# Minibinder variants against a nucleotidyl transferase domain

The binder covered a phenylalanine-rich helix, the neighboring strands and a rim of acidic residues on its target, a polymerase nucleotidyl transferase domain-containing protein from Actinomycetes. All structures and binding effects here were model predictions, and experiments might show otherwise.

Target sequence: MADKVTIDTKALAEACARFGVARLRVFGSVLTDHFDPYTSDIDFLVDFQAGRNDRFADFFGLQDELTRIFGRKIDLVVAESVKNPYFKSSVLRGAEDVYAA

Starting binder, the initial running best: VVREMIRRLRARIERFRREEDDRPLGPPKDGDDPSDAINNLEFLLGLLVDNFRAGDPAAILRRKVRRLQRYVERFVERLRRYRQ

Predicted complex (target, then binder):
């Protein structure tokens, strides 16, 4: 991941802390040779901490901040929303952590 | 007004789910599975409905509905490109 995209790790950690992220992972094309560092979206899988007051606002706040930090379109998937066990197993096997609270 | 806004948004998201479930079988495209985006839309709508049922202020709910509507429009545009 880091050898394809420059990461401001301080800004990332601050955003995740601000929006109550327990864990943030990357998955999808950013982990493959098909990733285009100029045009590809970055796929993130997010786990929010328990007891959040406004998870709707957390989701969109985080998405806006990740867009700013990476300077490109990002796709943010909430781990709780993933219902297909096959997808969950496949994604988790290959996903890489970029933040953990 | 907010109830009707939410109802229309729910109907739109439910249509995306039905269309995805009815999509003809074909080779998987690289990295762009609409099912994950639809799962997200359904999750976010659920949070918004929960806020509405809890009696959250109408101004807050309207702002959230508009934000989700913008997110849906981004998904619609991605879906058009995916299916071309």
């Amino acid at each position: 991941m880091a050898d394809k995209v420059t990461i401001d790790t301080k800004a990332l950690a601050e955003a995740c802390a601000r929006f109550g992220v327990a864990r943030l992972r990357v998955f999808g094309s950013v982990l493959t040779d098909h990733f285009d560092p100029y045009t590809s979206d970055i796929d993130f899988l997010v786990d929010f901490q328990a007891g959040r007051n406004d998870r709707f606002a957390d989701f969109f706040g985080l998405q806006d901040e990740l867009t700013r930090i990476f300077g490109r379109k990002i796709d943010l998937v909430v781990a709780e929303s993933v219902k297909n066990p096959y997808f969950k197993s496949s994604v988790l096997r290959g996903a890489e952590d970029v933040y953990a609270a | 007004v907010v109830r009707e806004m939410i109802r229309r948004l729910r109907a739109r998201i439910e249509r995306f789910r039905r269309e995805e479930d009815d999509r003809p079988l074909g080779p998987p495209k690289d990295g762009d599975d609409p099912s994950d985006a639809i799962n997200n839309l359904e999750f976010l709508l659920g949070l918004l409905v929960d806020n509405f049922r809890a009696g959250d202020p109408a101004a807050i709910l309207r702002r959230k509905v508009r934000r989700l509507q913008r997110y849906v429009e981004r998904f619609v545009e991605r879906l058009r490109r995916y299916r071309q």

1. The first mutant changed leucine 44 to phenylalanine in binder helix 2, where the leucine lay against target Phe56, Phe59 and Phe60. It ranked lower than the start. The ring kept those partners and reached target Val78, but may have been too bulky for this aromatic patch.

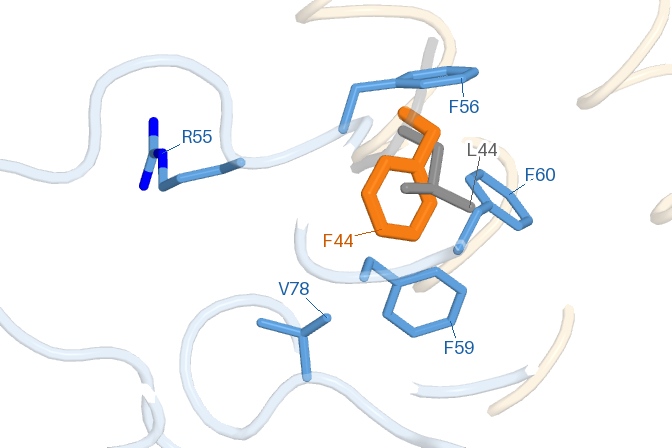
Leucine 44 (gray) to phenylalanine (orange), with target residues including Phe56, Phe59, Phe60 and Val78 in blue. Dashes in these pictures mark polar contacts in a single prediction; only those that persist from model to model count as bonds in the text.

2. Phenylalanine 43 to leucine replaced a helix 2 ring that touched target Val78, Glu80 and Ser81. This was a better predicted binder and became the running best. Leu43 kept Val78 and Glu80, while binder Pro28, Asp33 and Asp36 gained contact with target Phe87, Asn84 and Val82, respectively. The smaller side chain perhaps let the binder settle closer.

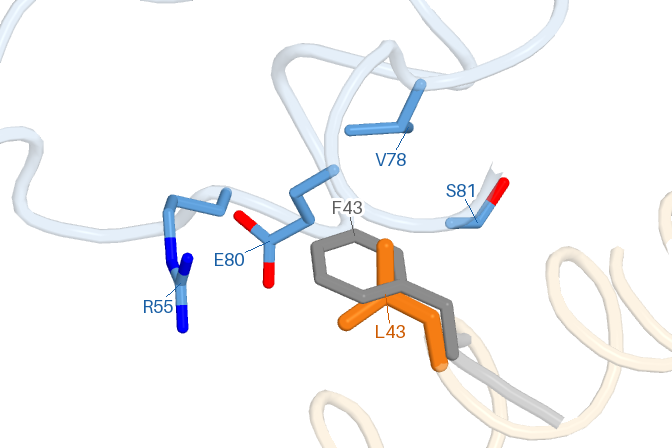
Phenylalanine 43 to leucine, beside target Val78, Glu80 and Ser81.

3. Asparagine 39 to leucine removed a helix 2 amide that hydrogen-bonded to the backbone of target Ser81. The mutant ranked about level with the running best and was not kept. Leucine touched target Ser81 and Val82, possibly offsetting the lost bond with nonpolar contact.

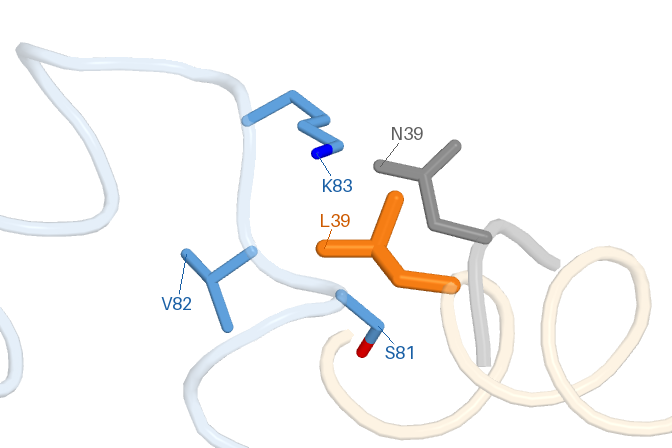
Asparagine 39 to leucine, near target Ser81, Val82 and Lys83.

4. Tyrosine 71 to isoleucine altered helix 3, where the tyrosine met target Phe59 and Phe60 and hydrogen-bonded to the Leu76 backbone. Predicted binding was about unchanged, and tyrosine stayed. Isoleucine reached only Phe60, suggesting that the other interactions were dispensable.

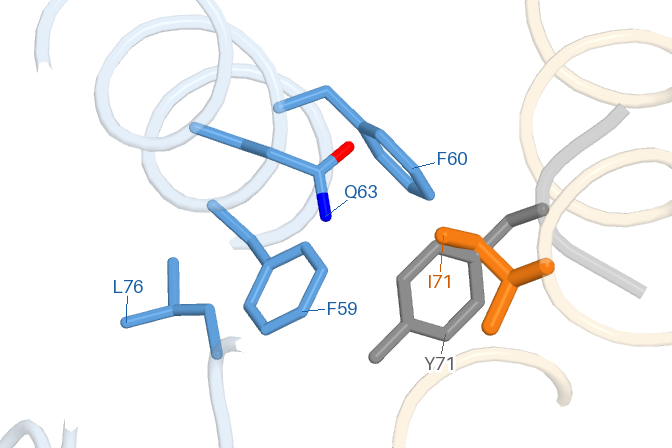
Tyrosine 71 to isoleucine, with target Phe59, Phe60 and Leu76.

5. Leucine 48 to lysine changed a helix 2 residue resting on target Phe56. The mutant ranked far lower and was dropped. It could not be placed reliably on the target, so its contacts were unknown. The cost of burying a charge against a hydrophobic patch was a likely cause.

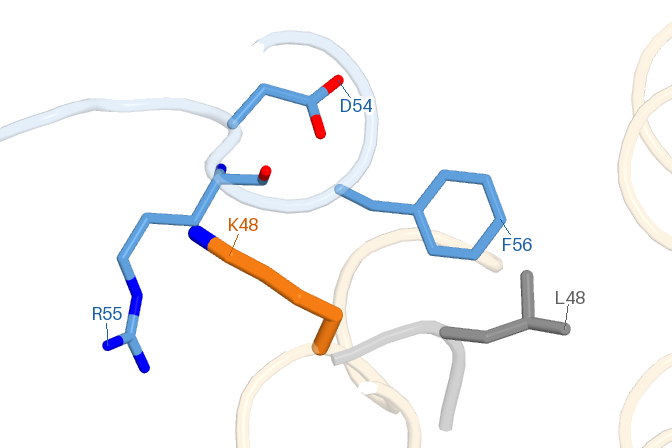
Leucine 48 to lysine, laid onto the earlier design's pose near target Asp54, Arg55 and Phe56.

6. Aspartate 32 to phenylalanine edited a binder loop position with no consistent target contact. The result was expected to be a far stronger binder and became the running best, with Leu43 retained. Phe32 had no consistent partner either. Elsewhere, binder Arg78 gained a salt bridge to target Asp43, and binder Asp36 met target Lys83. These shifts did not clearly explain so large a gain; the edit may have favored a loop shape suited to the target.

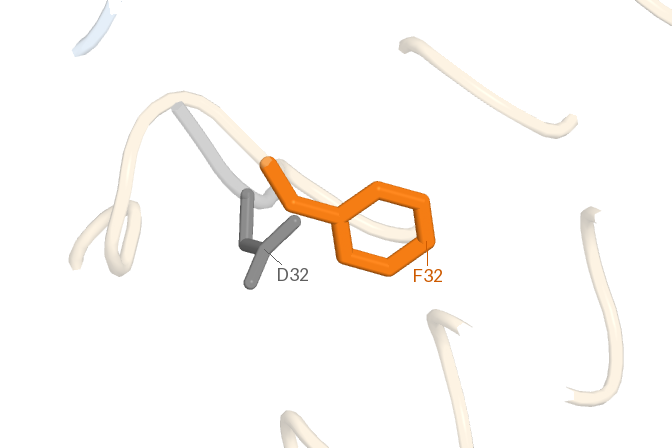
Aspartate 32 to phenylalanine, with no target residue close enough to draw.

7. Aspartate 30 to glycine removed a loop side chain that only grazed target Asp43. The ranking hardly moved, so the running best stood. Glycine was equally peripheral, and any repulsion between the two aspartates had probably been small.

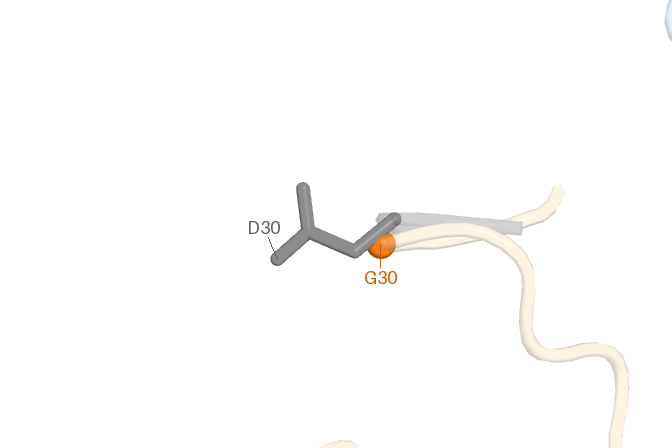
Aspartate 30 to glycine, with no target residue in drawing range.

8. Tyrosine 71 to alanine removed the ring that contacted target Phe59, Phe60, Gln63 and the Leu76 backbone. The mutant was a comparable predicted binder and was not adopted. Alanine touched only Phe60, while binder Asn40 regained a hydrogen bond to the target Leu76 backbone, which may have compensated.

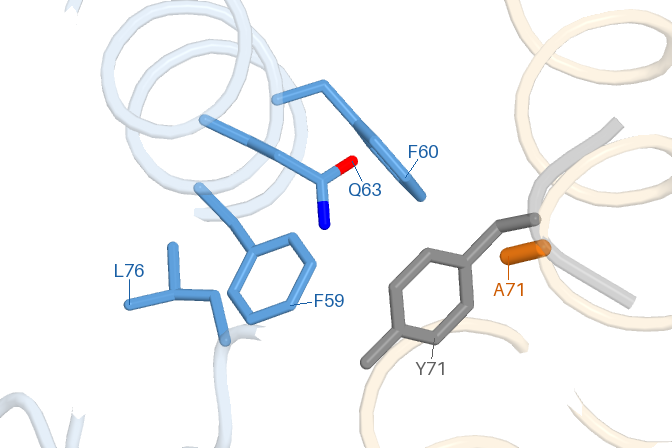
Tyrosine 71 to alanine, facing target Phe59, Phe60, Gln63 and Leu76.

9. Tyrosine 71 to phenylalanine deleted just the hydroxyl that bonded to target Leu76. It ranked alongside the running best without replacing it. The ring held its packing partners and binder Asn40 again bonded to that backbone, so the hydroxyl appeared unnecessary.

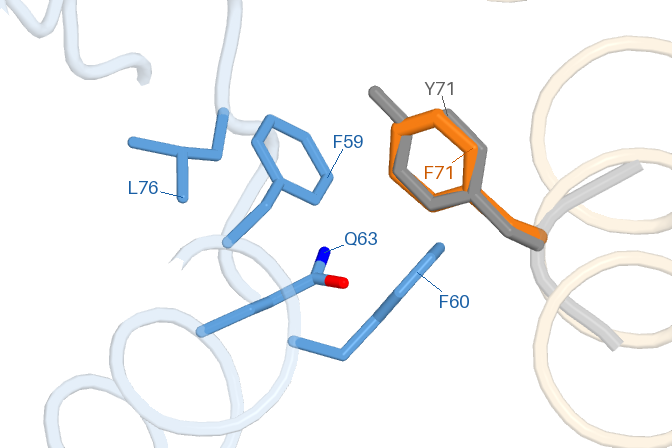
Tyrosine 71 to phenylalanine, among target Phe59, Phe60, Gln63 and Leu76.

10. Aspartate 30 to alanine neutralized the loop residue on the fringe of target Asp43. Expected binding stayed similar, and the edit was left behind. Alanine also made little contact. Binder Arg81 lost its salt bridge to target Asp41, apparently at little cost.

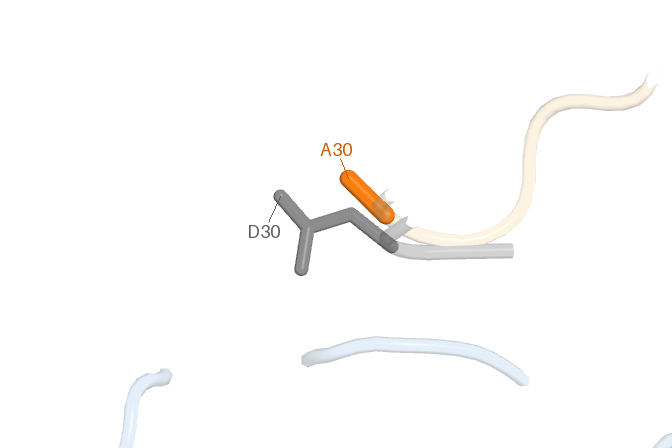
Aspartate 30 to alanine, with no target residue near enough to show.

11. Phenylalanine 32 to leucine replaced the loop ring that lacked a lasting target partner. This was a poorer predicted binder, so Phe32 remained. Leucine reached target Phe27, Val77 and Phe87, but binder Pro28 lost target Tyr86 and Phe87, and binder Asp36 lost its packing against target Lys83. The new contacts may have come at the expense of a better loop arrangement.

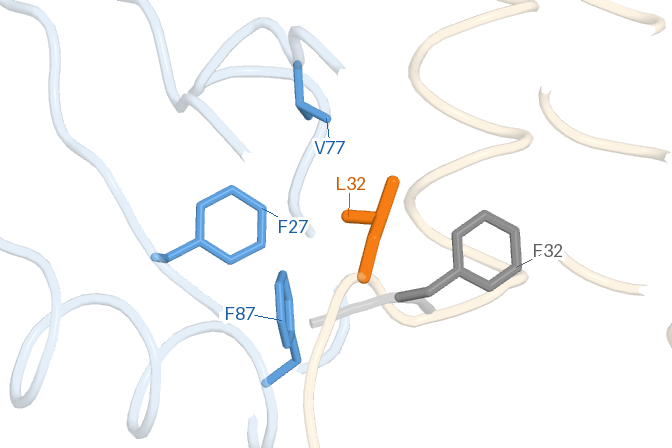
Phenylalanine 32 to leucine, with target Phe27, Val77 and Phe87.

12. Arginine 67 to glutamate reversed the charge of a helix 3 residue that lay on target Phe60 and formed a salt bridge with Asp64. The mutant ranked about the same and was set aside. Glutamate still touched Phe60 despite the like charge of Asp64 nearby, implying that the bridge contributed little.

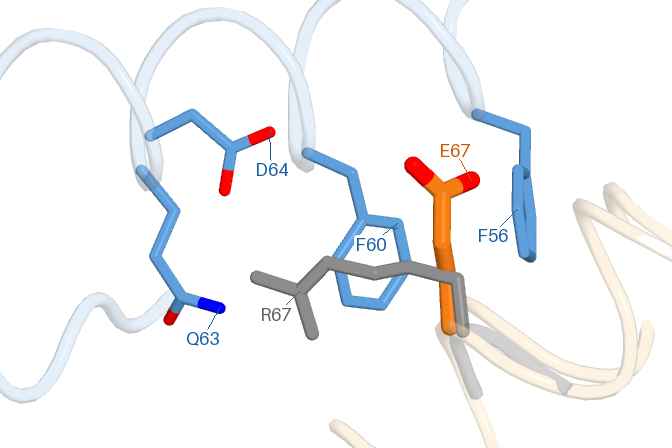
Arginine 67 to glutamate, near target Phe60 and Asp64.

13. Tyrosine 71 to arginine put a charge where the ring had met target Phe59, Phe60, Gln63 and Leu76. Predicted binding held steady, as did the running best. Arginine lay on Phe60 and hydrogen-bonded to Gln63 and the Leu76 backbone, its long chain and polar tip plausibly standing in for tyrosine.

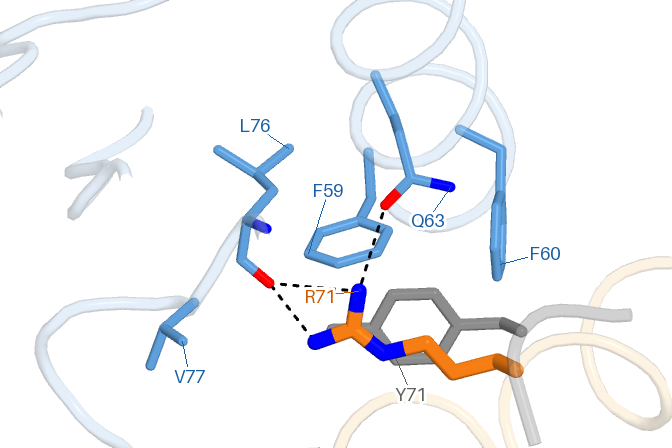
Tyrosine 71 to arginine, beside target Phe60, Gln63 and Leu76.

14. Leucine 47 to tryptophan enlarged a helix 2 residue touching target Arg55 and Phe56. With no clear change in rank, leucine was retained. Tryptophan added target Phe48 and Val78 to those partners, so there seemed to be room for bulk but little reward.

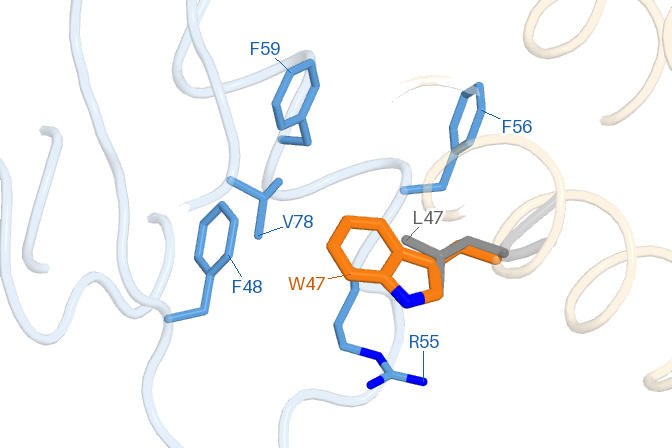
Leucine 47 to tryptophan, with target Phe48, Arg55, Phe56 and Val78.

15. Arginine 67 to leucine removed the charge that paired with target Asp64 beside Phe60. The mutant was expected to bind about as well and was not carried forward. Leucine contacted target Phe56 and Phe60, but the added hydrophobic contact seemed to matter little.

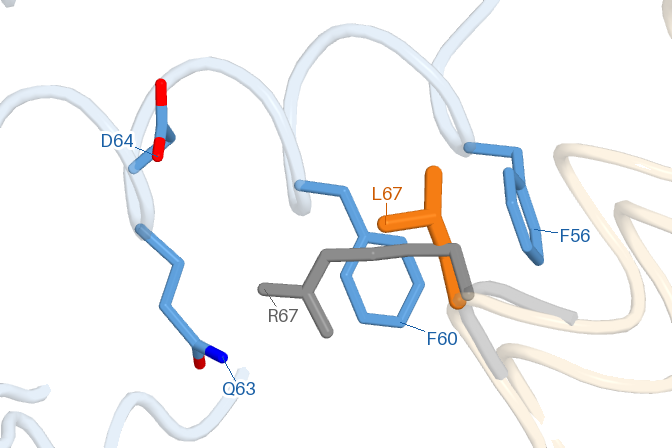
Arginine 67 to leucine, facing target Phe56, Phe60 and Asp64.

16. Arginine 67 to tryptophan placed a large ring where arginine had met target Phe60 and Asp64. It ranked roughly even with the running best, which stayed. Tryptophan touched target Phe56 and Phe60, consistent with a tolerant position at the edge of the patch.

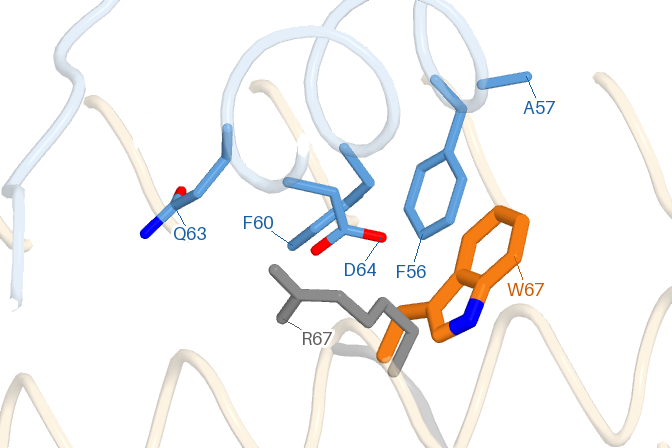
Arginine 67 to tryptophan, near target Phe56, Phe60 and Asp64.

17. Proline 28 to phenylalanine changed a loop residue nestled against target Tyr86 and Phe87. Expected to be a weaker binder, the mutant was dropped. Phe28 found no stable partner, binder Asp33 lost target Asn84, and binder Asp36 lost its bond to the target Lys83 backbone. Proline's compact, rigid ring had probably helped position the loop.

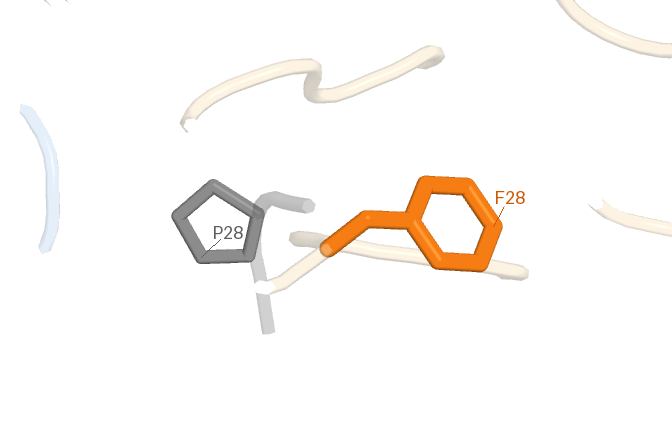
Proline 28 to phenylalanine, with the old binder laid onto the new pose and no target residue close enough to draw.

The best design overall combined phenylalanine 43 to leucine with aspartate 32 to phenylalanine. It ranked far higher than the start, and its interface was predicted with confidence.

Final sequence: VVREMIRRLRARIERFRREEDDRPLGPPKDGFDPSDAINNLELLLGLLVDNFRAGDPAAILRRKVRRLQRYVERFVERLRRYRQ

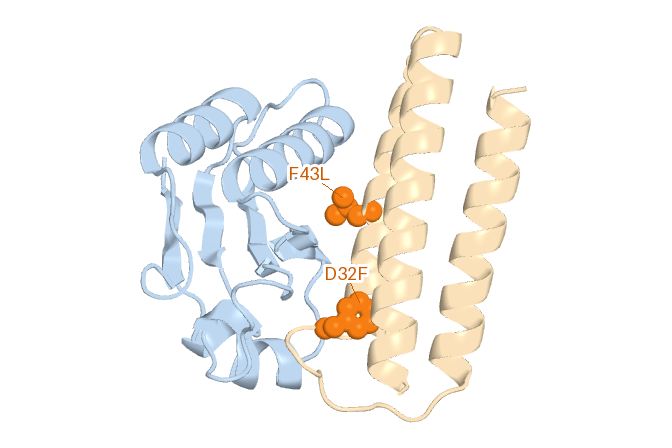
The final complex, with the target pale blue, the binder pale orange, and the edited binder residues Phe32 and Leu43 as orange spheres.

The predictions favored a hydrophobic center, with binder Leu44, Leu47, Leu48 and Leu68 covering target Phe56, Phe59 and Phe60. They preferred leucine to phenylalanine at binder positions 43 and 44. In the binder loop they favored proline at 28 and phenylalanine at 32, although direct contacts did not account for the latter.

Around that center, binder Asp36 and Asn40 hydrogen-bonded to the target backbone, and binder Lys64, Arg74, Arg78 and Arg81 paired with target aspartates, though none of these positions was edited. Binder positions 30, 39, 47, 67 and 71 accepted every substitution tried without clear gain. The choices to avoid, by these predictions, were lysine at 48 above all, aspartate or leucine at 32, and phenylalanine at 28, 43 or 44.